# Reading a Greasy Groove Beside an Open Strand: A Minibinder Study Guide

How does a small protein hold a surface that is oily in one place and polar in the next? This site sets that problem. A target helix offers isoleucine, leucine and valine side chains. A neighboring loop adds two phenylalanines, but also an arginine and exposed backbone groups. Beside them runs a strand whose backbone can still pair with a partner. A binder must bury grease against grease without stranding charge there, and satisfy the polar groups at the rim.

The target is the small subunit of bacterial acetolactate synthase, and the binder is a 63-residue minibinder. Every statement about structure or binding here comes from computer prediction; nothing was measured in a laboratory.

Target sequence: MTEQATLTPQQIIRRKSAGEPVGPDEVPTVHRHVITVLLENSIGALNRVTNMFSARGFNLESVSVGPTDRERVSRLTLVTTGNDRIIGQVLQQLRNLVDTLVVDDVTNGEYVERELCLVKVSYTVESRPALMDIVEIFRGNVINITPETMTFEVTGPTSKINAFIGMMKPHGINELARSGRVAMRRHLAFEG

Starting binder: SKLILLQLILRILAKYMERYGADEALAIPERDKEYTIIHVFLKSKDGPYYIPLEFPNSEIKDN

In silico complex, binder last:
Amino acid sequence: MTEQATLTPQQIIRRKSAGEPVGPDEVPTVHRHVITVLLENSIGALNRVTNMFSARGFNLESVSVGPTDRERVSRLTLVTTGNDRIIGQVLQQLRNLVDTLVVDDVTNGEYVERELCLVKVSYTVESRPALMDIVEIFRGNVINITPETMTFEVTGPTSKINAFIGMMKPHGINELARSGRVAMRRHLAFEG
Amino acid sequence: SKLILLQLILRILAKYMERYGADEALAIPERDKEYTIIHVFLKSKDGPYYIPLEFPNSEIKDN
């Protein structure tokens, strides 16, 4: 499918100034880095970071941490924008943490990634069919239903998640939870 | 002393993951003119938690 053309910065500014919406597929992808870090003793490692970073020009989109298949080893995933030199400084500072096993910038390599989103919405007899159609279009799942609410699960890239949330907003979102991006290299290369 | 945003987020994740017994967490910063909101999402055995934390920009060193 041919990708829809993205807006220029001037077009984005014009739309926001006029109060017009900007869709997630209309915004150009800026230079992003996906950095993965394997941490042993993750709570201790996170607590020890307080004075190790000095990088500037480093914008964070998200930071997530979760378990791995190894006990006491967690995966930290940073999604950020910045120039390559500043990103290099961040990578080196992360590698200086005592409990850091691996620090890897996977952005330019082959990797897999997923983000999970849970959305709770109120529904009526009248709105239920529309909610179900949206969930089906996005290949999501109904994971909970009560007399007053439905909770949906969707996985995929950020643009899909943002579009799904946008379609749900007119129906009233009661609660939203996002896992953040989890990424890993596709191939077994170096263990660090 | 002031922390850069990454340091602040990692400190927050450590604190709240320990407090809630969570093994999964996500932090999303949202910067406004005067404040930065750090949206923290936790997954623990007792269920998911959402904790918005607000910090004056004056307390955060440049990104």
């Amino acid at each position: 499918m041919t990708e829809q053309a993205t807006l220029t910065p001037q077009q984005i500014i014009r739309r926001k100034s006029a109060g017009e919406p900007v869709g997630p597929d209309e915004v150009p992808t800026v230079h992003r880095h996906v950095i993965t870090v394997l941490l042993e003793n993750s709570i201790g490692a996170l607590n020890r970071v307080t004075n190790m970073f000095s990088a500037r020009g480093f914008n964070l989109e998200s930071v997530s941490v979760g378990p791995t298949d190894r006990e006491r080893v967690s995966r930290l995933t940073l999604v950020t924008t910045g120039n390559d030199r500043i990103i290099g400084q961040v990578l080196q500072q992360l590698r200086n943490l005592v409990d850091t096993l691996v620090v890897d910038d996977v952005t330019n390599g082959e990797y897999v990634e997923r983000e999970l989103c849970l959305v709770k919405v109120s529904y009526t007899v009248e709105s239920r069919p529309a909610l179900m159609d949206i969930v089906e279009i996005f290949r999501g799942n109904v994971i909970n239903i009560t007399p007053e609410t439905m909770t949906f699960e969707v996985t995929g890239p950020t643009s899909k998640i943002n579009a799904f949330i946008g379609m749900m907003k007119p129906h009233g979102i009661n609660e939203l939870a996002r896992s953040g991006r989890v990424a890993m290299r596709r191939h077994l290369a170096f263990e660090g | 002393s002031k922390l850069i945003l990454l340091q602040l987020i990692l400190r927050i994740l450590a604190k709240y993951m320990e407090r809630y017994g969570a093994d999964e967490a996500l932090a999303i910063p949202e910067r406004d003119k005067e404040y930065t909101i750090i949206h923290v999402f936790l997954k623990s055995k007792d269920g998911p938690y959402y904790i918005p934390l607000e910090f004056p920009n004056s307390e955060i060193k440049d990104n």

In the starting model, the binder's first helix lays Leu6, Leu10 and Leu13 against the target's oily patch. Its first strand pairs with the target through the backbones of Ala25 (to target Val65) and Ala27 (to target Val63). Each round below changes the parent, meaning the best design so far. Try guessing before reading each answer.

## Round 1

The swap is leucine 6 to tyrosine. In the parent, Leu6 lies on the binder's first helix and touches target Phe53, Phe58 and Leu60. Does an aromatic ring with a hydroxyl serve as well?

Prediction: The modelled interface deteriorates greatly, and the parent stays. Tyr6 has no reliable placement, so its contacts cannot be read. Perhaps this version of the binder cannot accommodate the larger, more polar side chain.

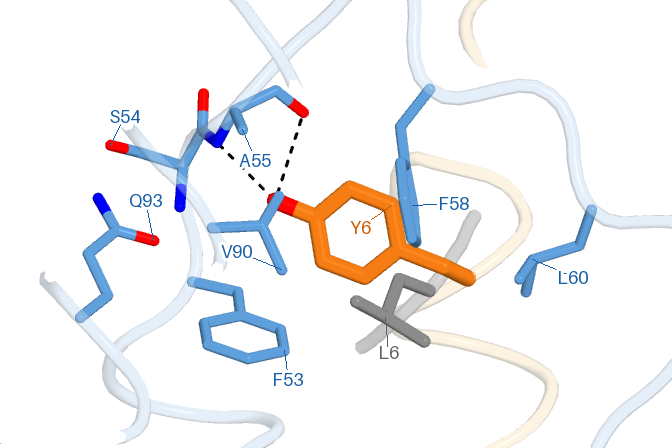
Leucine 6 to tyrosine, with the old side chain gray, the new one orange and target residues including Phe53, Phe58 and Leu60 blue. Only one of the repeated predictions is pictured each time, with dashes for its possible hydrogen bonds; the discussion ignores those that don't recur across predictions.

## Round 2

Two swaps come together: leucine 13 to isoleucine and alanine 27 to isoleucine. Leu13 rests against target Val63, while Ala27 pairs with that same residue, backbone to backbone. Is extra bulk on the strand welcome?

Prediction: This variant scores far below the parent, which is kept. Neither new residue is placed with confidence. Crowding from the larger side chain at 27 is one possible reason, but the two swaps cannot be separated.

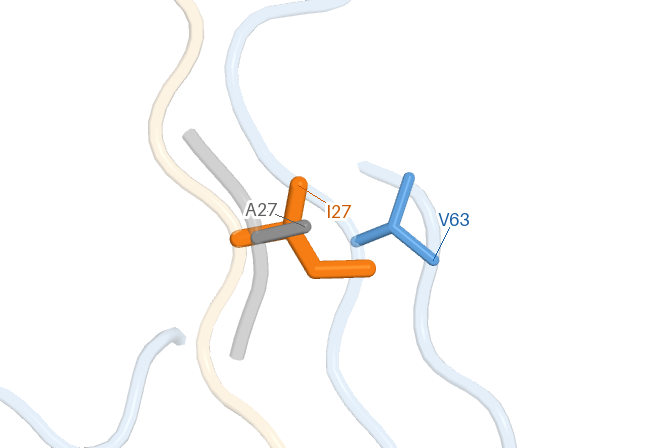
Alanine 27 to isoleucine near target Val63, with the variant laid onto the earlier design's pose.

## Round 3

Three swaps: leucine 10 to isoleucine, alanine 14 to glutamate and alanine 27 to leucine. Leu10 touches target Leu46, Val49, Phe53 and Leu76; Ala14 sits against Leu46; Ala27 makes its backbone pairing with Val63. What happens when all three change?

Prediction: The modelled interaction gets much weaker, so the parent is unchanged. No new contacts can be trusted at the three positions. A charged glutamate facing oily Leu46 is a likely problem, though any of the swaps could contribute.

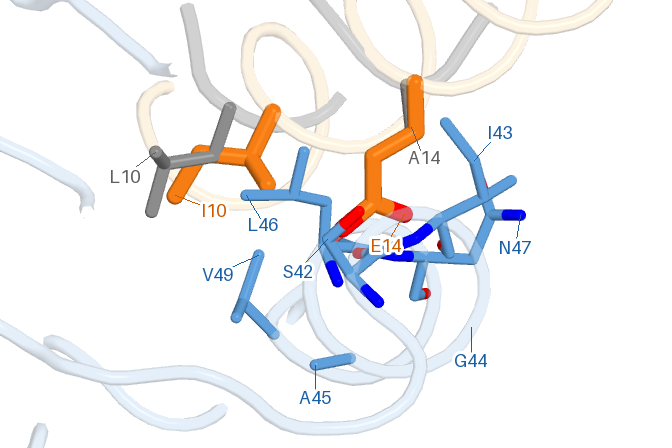
Leucine 10 to isoleucine and alanine 14 to glutamate near target Ile43, Leu46 and Val49, laid onto the earlier design's pose.

## Round 4

Three swaps on the first helix: leucine 10 to tyrosine, arginine 11 to histidine and leucine 13 to phenylalanine. Leu10 keeps the contacts described above, Arg11 lies against target Thr50, and Leu13 against Val63. Can this face take two aromatic rings?

Prediction: It scores far below the parent, which carries on. The model does not settle where any of the three side chains goes. Too much bulk for the space is a reasonable inference, but the swaps were not tested apart.

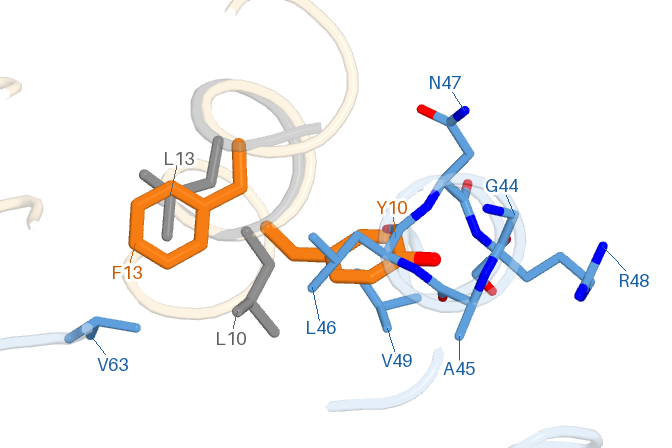
Leucine 10 to tyrosine and leucine 13 to phenylalanine near target Leu46, Val49 and Val63, laid onto the earlier design's pose.

## Round 5

One swap: leucine 6 to arginine. Leu6 still sits among target Phe53, Phe58 and Leu60. Can a long, positively charged side chain replace it?

Prediction: The modelled interface deteriorates greatly, and the parent remains. Arg6 has no dependable position. Burying a charge among oily side chains is costly, which probably explains the drop.

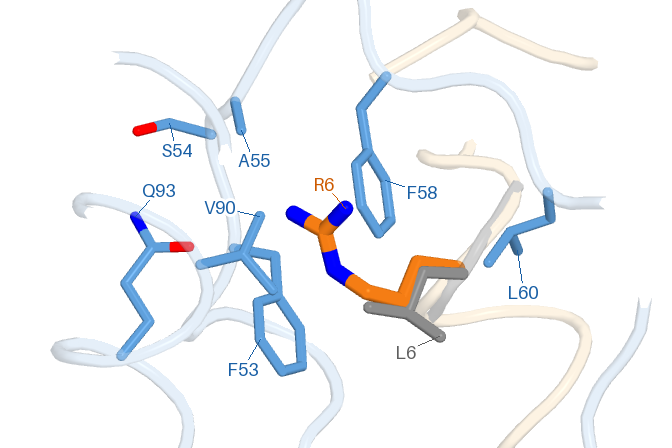
Leucine 6 to arginine near target Phe53, Phe58 and Leu60, laid onto the earlier design's pose.

## Round 6

One swap on the first strand: leucine 26 to asparagine. Leu26 touches target Ser64, Arg178 and Gly180. With such mixed neighbors, would a polar side chain do?

Prediction: The modelled interaction gets weaker, and the parent is kept. Asn26 is not confidently placed. Asparagine is smaller and less oily than leucine, so lost hydrophobic contact is the likely cause.

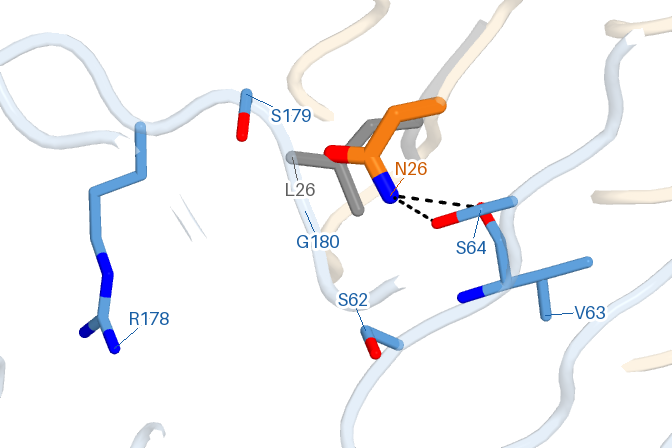
Leucine 26 to asparagine near target Ser64, Arg178 and Gly180.

## Round 7

One swap on the second strand: phenylalanine 41 to tyrosine. Phe41 only grazes target Leu176 and Arg178. Does adding a hydroxyl matter?

Prediction: The variant scores above the parent and replaces it. Tyr41 now rests firmly against Leu176 and Arg178. Elsewhere, binder Met17 gains target Ile43, and the Asn63 side chain hydrogen-bonds to the backbone of Phe58; Leu10 loses Phe53 and Glu24 loses Gly66. The hydroxyl may suit this partly polar spot beside an arginine.

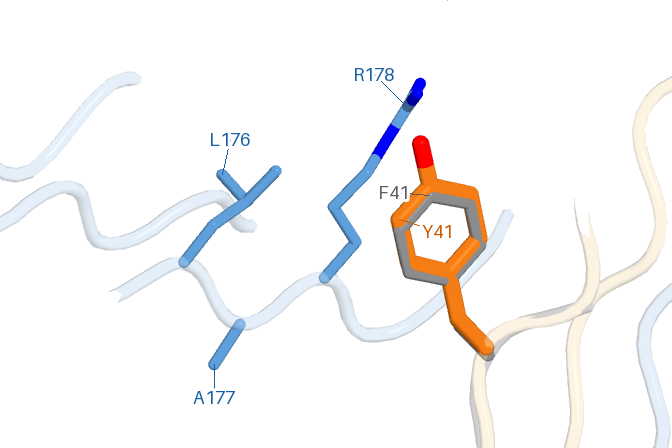
Phenylalanine 41 to tyrosine near target Leu176, Ala177 and Arg178.

## Round 8

Two swaps: isoleucine 4 to valine and glutamate 24 to glutamine. Ile4 makes marginal contact with target Phe53 and Ser54, and Glu24 touches Pro67. Does removing a charge at the strand's start help?

Prediction: The modelled interface improves, and this design becomes the parent. Val4 settles against Phe53. Gln24 touches Gly66, and its side chain hydrogen-bonds to the backbone of Ser179. A neutral amide may suit this rim better than a carboxylate, but the gain belongs to the pair.

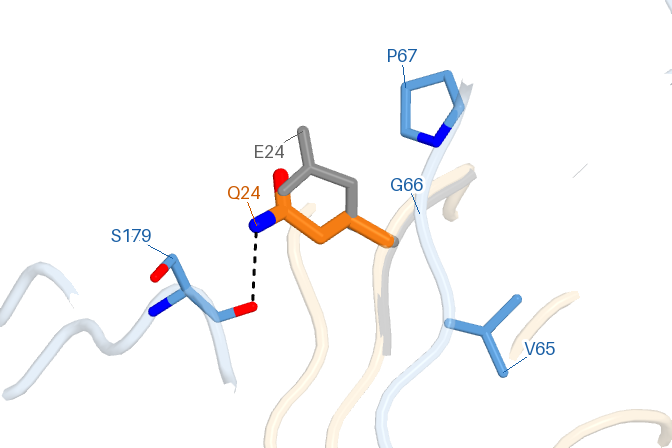
Glutamate 24 to glutamine near target Val65, Gly66, Pro67 and Ser179.

## Round 9

Two swaps: isoleucine 9 to asparagine and isoleucine 28 to valine. Ile9 lies against target Val63, while Ile28 has only slight contact with Glu61, Ser62 and Arg178. Which matters more, losing grease or trimming it?

Prediction: This one scores far below the parent, which holds its place. Neither replacement has a clear modelled position. Polar asparagine facing Val63 is the likelier culprit, though no variant here isolates it.

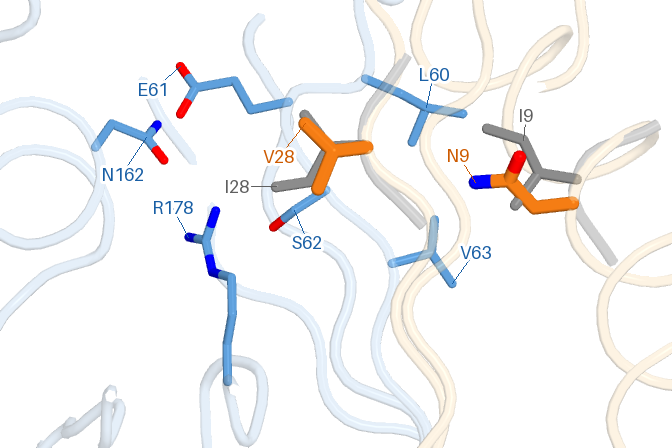
Isoleucine 9 to asparagine and isoleucine 28 to valine near target Ser62, Val63 and Arg178, laid onto the earlier design's pose.

## Round 10

Two swaps: valine 4 to leucine and isoleucine 28 to tyrosine. Val4 touches target Phe53; Ile28 still has only slight contact with Glu61, Ser62 and Arg178. Would longer reach at both places pay?

Prediction: The modelled interaction gets stronger, giving a new parent. Leu4 reaches Phe53, Ser54 and Arg56, and Tyr28 lies against Ser62. Binder Pro48 gains Glu175, the Asp62 backbone hydrogen-bonds to Arg56, and Asn63 touches Phe58, while Leu10 loses Leu76. Larger side chains probably cover more surface, but the credit is shared.

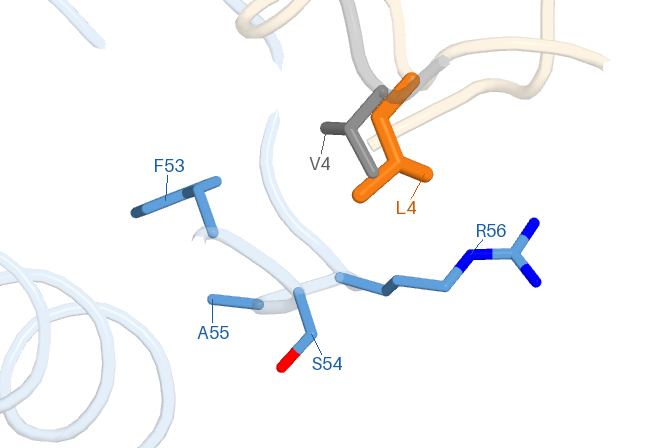
Valine 4 to leucine near target Phe53, Ser54 and Arg56.

## Round 11

Three swaps: leucine 4 to valine, leucine 6 to arginine and glutamine 24 to glutamate. Leu4 touches target Phe53, Ser54 and Arg56; Leu6 touches Phe53, Phe58, Leu60 and Leu78; Gln24 touches Gly66 and Ser179. Can the newer parent tolerate this set?

Prediction: The modelled interface deteriorates greatly, and the parent stands. All three new side chains lack a trustworthy placement. The buried charge at 6 is a likely contributor, as when arginine was tried there alone.

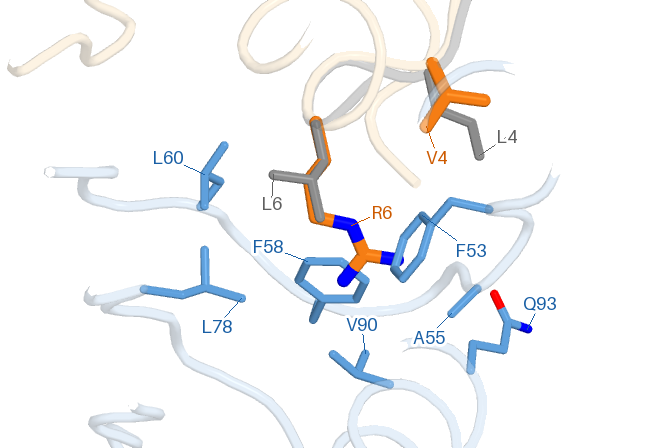
Leucine 4 to valine and leucine 6 to arginine near target Phe53, Phe58, Leu60 and Leu78, laid onto the earlier design's pose.

## Round 12

One swap: arginine 11 to methionine. Arg11 merely brushes target Thr50. Is a flexible, uncharged side chain better there?

Prediction: It scores far below the parent, which is retained. Yet Met11 does rest against Thr50. Elsewhere Leu4 loses Arg56, Gln24 loses Ser179 and Pro48 loses Glu175, while binder Lys61 comes near Arg56, another positive charge. These contacts do not fully explain so large a drop.

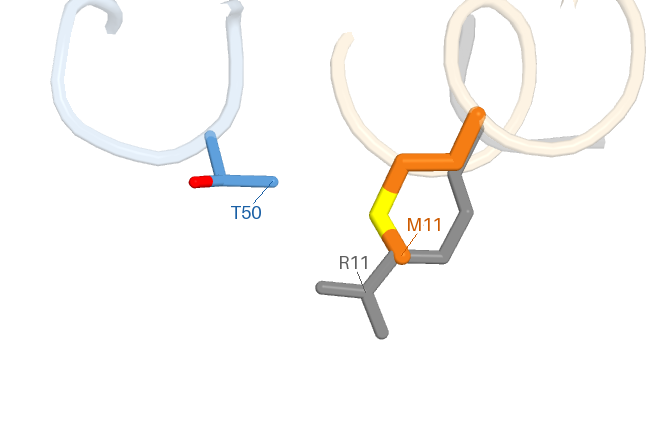
Arginine 11 to methionine near target Thr50.

## Round 13

Three swaps: leucine 6 to tyrosine, glutamine 7 to glutamate and arginine 11 to methionine. Leu6 touches target Phe53, Phe58, Leu60 and Leu78. Gln7 touches Thr50 and Phe53, its side chain hydrogen-bonding to both backbones. Arg11 brushes Thr50. Two of these swaps have been seen alone; what do they do in company?

Prediction: The modelled interface improves, and the trio becomes the parent. Tyr6 touches Ala55, Phe58 and Leu60, and its side chain hydrogen-bonds to the backbone of Ala55. Glu7 and Met11 make only marginal contact. Leu10 gains Leu60 and Val63, and Leu13 gains Leu46; Leu4 loses Phe53, Ile9 loses Val63 and Gln24 loses Gly66. Tyrosine's mix of ring and hydroxyl may suit this spot, but only the combination is shown to help.

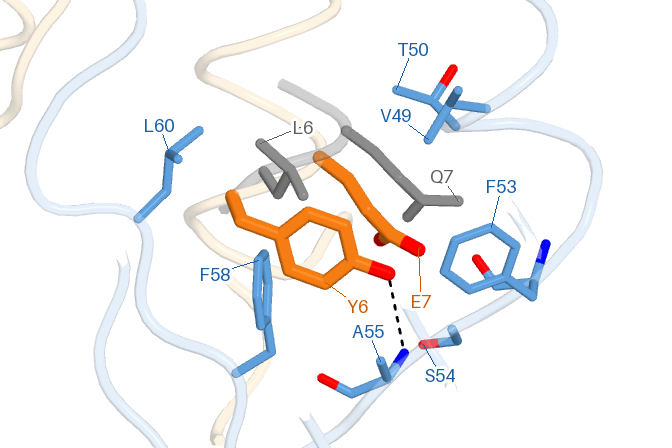
Leucine 6 to tyrosine and glutamine 7 to glutamate near target Thr50, Phe53, Ala55, Phe58 and Leu60.

## Round 14

Two swaps: tyrosine 6 to phenylalanine and glutamine 24 to methionine. Tyr6 has the contacts and hydrogen bond just described; Gln24 grazes target Val65, Gly66, Pro67 and Ser179. Is the hydroxyl dispensable?

Prediction: The modelled interaction gets much weaker, and the parent stays. Phe6 touches Phe53, Phe58, Leu60 and Val90, and Met24 touches Pro67 and Ser179, while Leu4 loses Ser54. More oily contact does not rescue the design. Losing the hydrogen bond at 6 is a plausible reason, with Met24 a possible contributor.

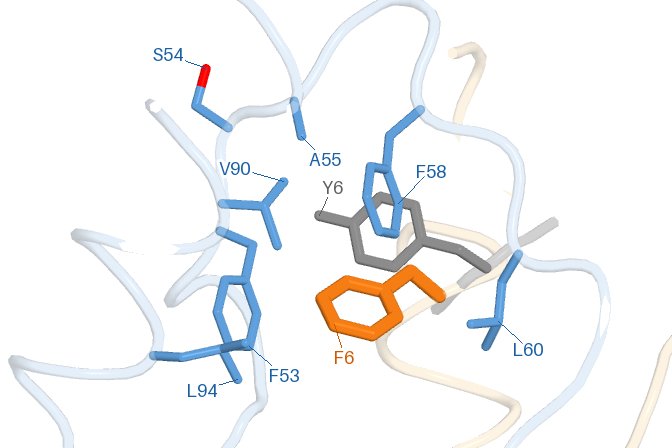
Tyrosine 6 to phenylalanine near target Phe53, Ala55, Phe58, Leu60 and Val90.

## Round 15

Two swaps: tyrosine 6 to aspartate and leucine 26 to glutamine. Tyr6 keeps its place by Ala55, Phe58 and Leu60; Leu26 touches target Arg178 and Gly180. Can polar groups take over both?

Prediction: The variant scores far below the parent, which is kept. Neither new side chain is located with confidence. Both swaps remove hydrophobic surface, a likely cause, though their shares are unknown.

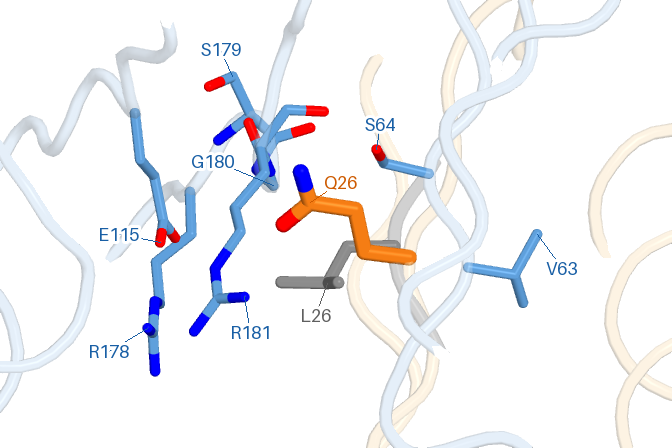
Leucine 26 to glutamine near target Ser64, Arg178 and Gly180, laid onto the earlier design's pose.

## Round 16

Two swaps: alanine 14 to tyrosine and aspartate 23 to tyrosine. Ala14 nestles against target Ile43 and Leu46; Asp23 lightly contacts Val65, Gly66 and Pro67. Is there room for two rings?

Prediction: The modelled interface deteriorates greatly, leaving the parent in place. Neither tyrosine has a readable position. Ala14 sits close to the target helix, so a bulky ring there may clash, but Tyr23 could also matter.

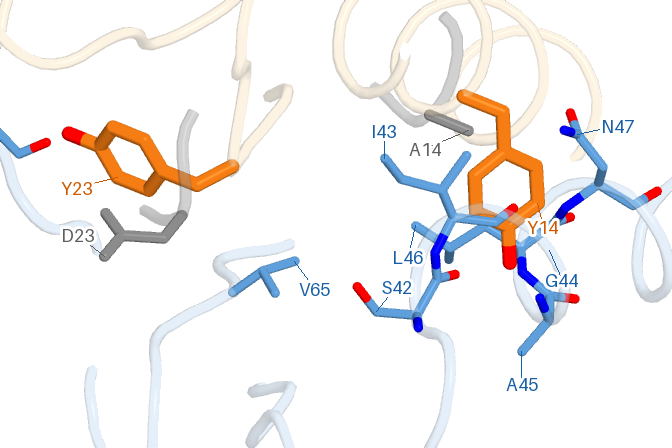
Alanine 14 to tyrosine and aspartate 23 to tyrosine near target Ile43, Leu46 and Val65, laid onto the earlier design's pose.

## The best design

The parent from round 13 is the overall best, and it is predicted to be far better than the starting binder.

Final binder: SKLLLYELILMILAKYMERYGADQALAYPERDKEYTIIHVYLKSKDGPYYIPLEFPNSEIKDN

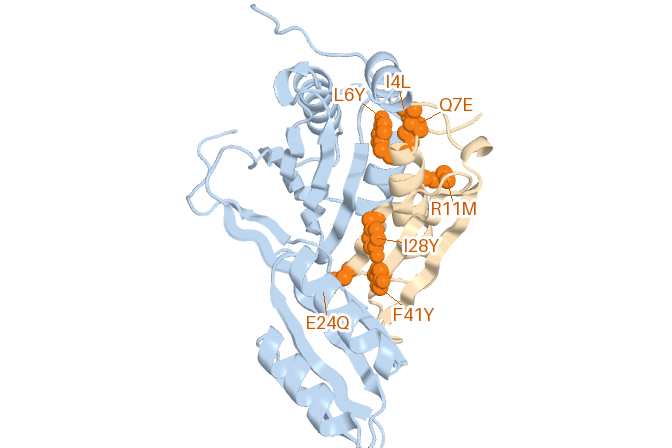
The whole final complex, with the target pale blue, the binder pale orange and the side chains that differ from the start shown as orange spheres.

## What this target wants from a binder

The predictions favor an oily helix face: Ile9, Leu10, Leu13 and Met17 against target Ile43, Leu46, Leu60, Val63 and Val65. Replacements at 9, 10 and 13 appeared only in losing combinations, so their individual costs are uncertain. Ala14 is best kept small and uncharged, with the same caution.

Position 6 favors tyrosine in the final setting, where it combines ring contact with a hydrogen bond. The same swap failed in the starting binder, so context matters. Charge there is best avoided: arginine failed alone, and both arginine and aspartate failed in company.

On the first strand, the backbones of Ala25 and Ala27 pair with the target; larger side chains at 27 appeared only in losing sets. Leu26 should stay oily, since asparagine alone weakened the prediction. Tyr28 and Leu4 arrived together in an improvement, as did Gln24 with valine at 4. Tyr41 has the clearest support, having helped alone.

At the rim, polar groups earn a place: the Asn63 side chain hydrogen-bonds to target Asn59 and the backbone of Gly57, and the Asp62 backbone to Arg56. Lys61, a positive charge near Arg56, remains an untested weak point.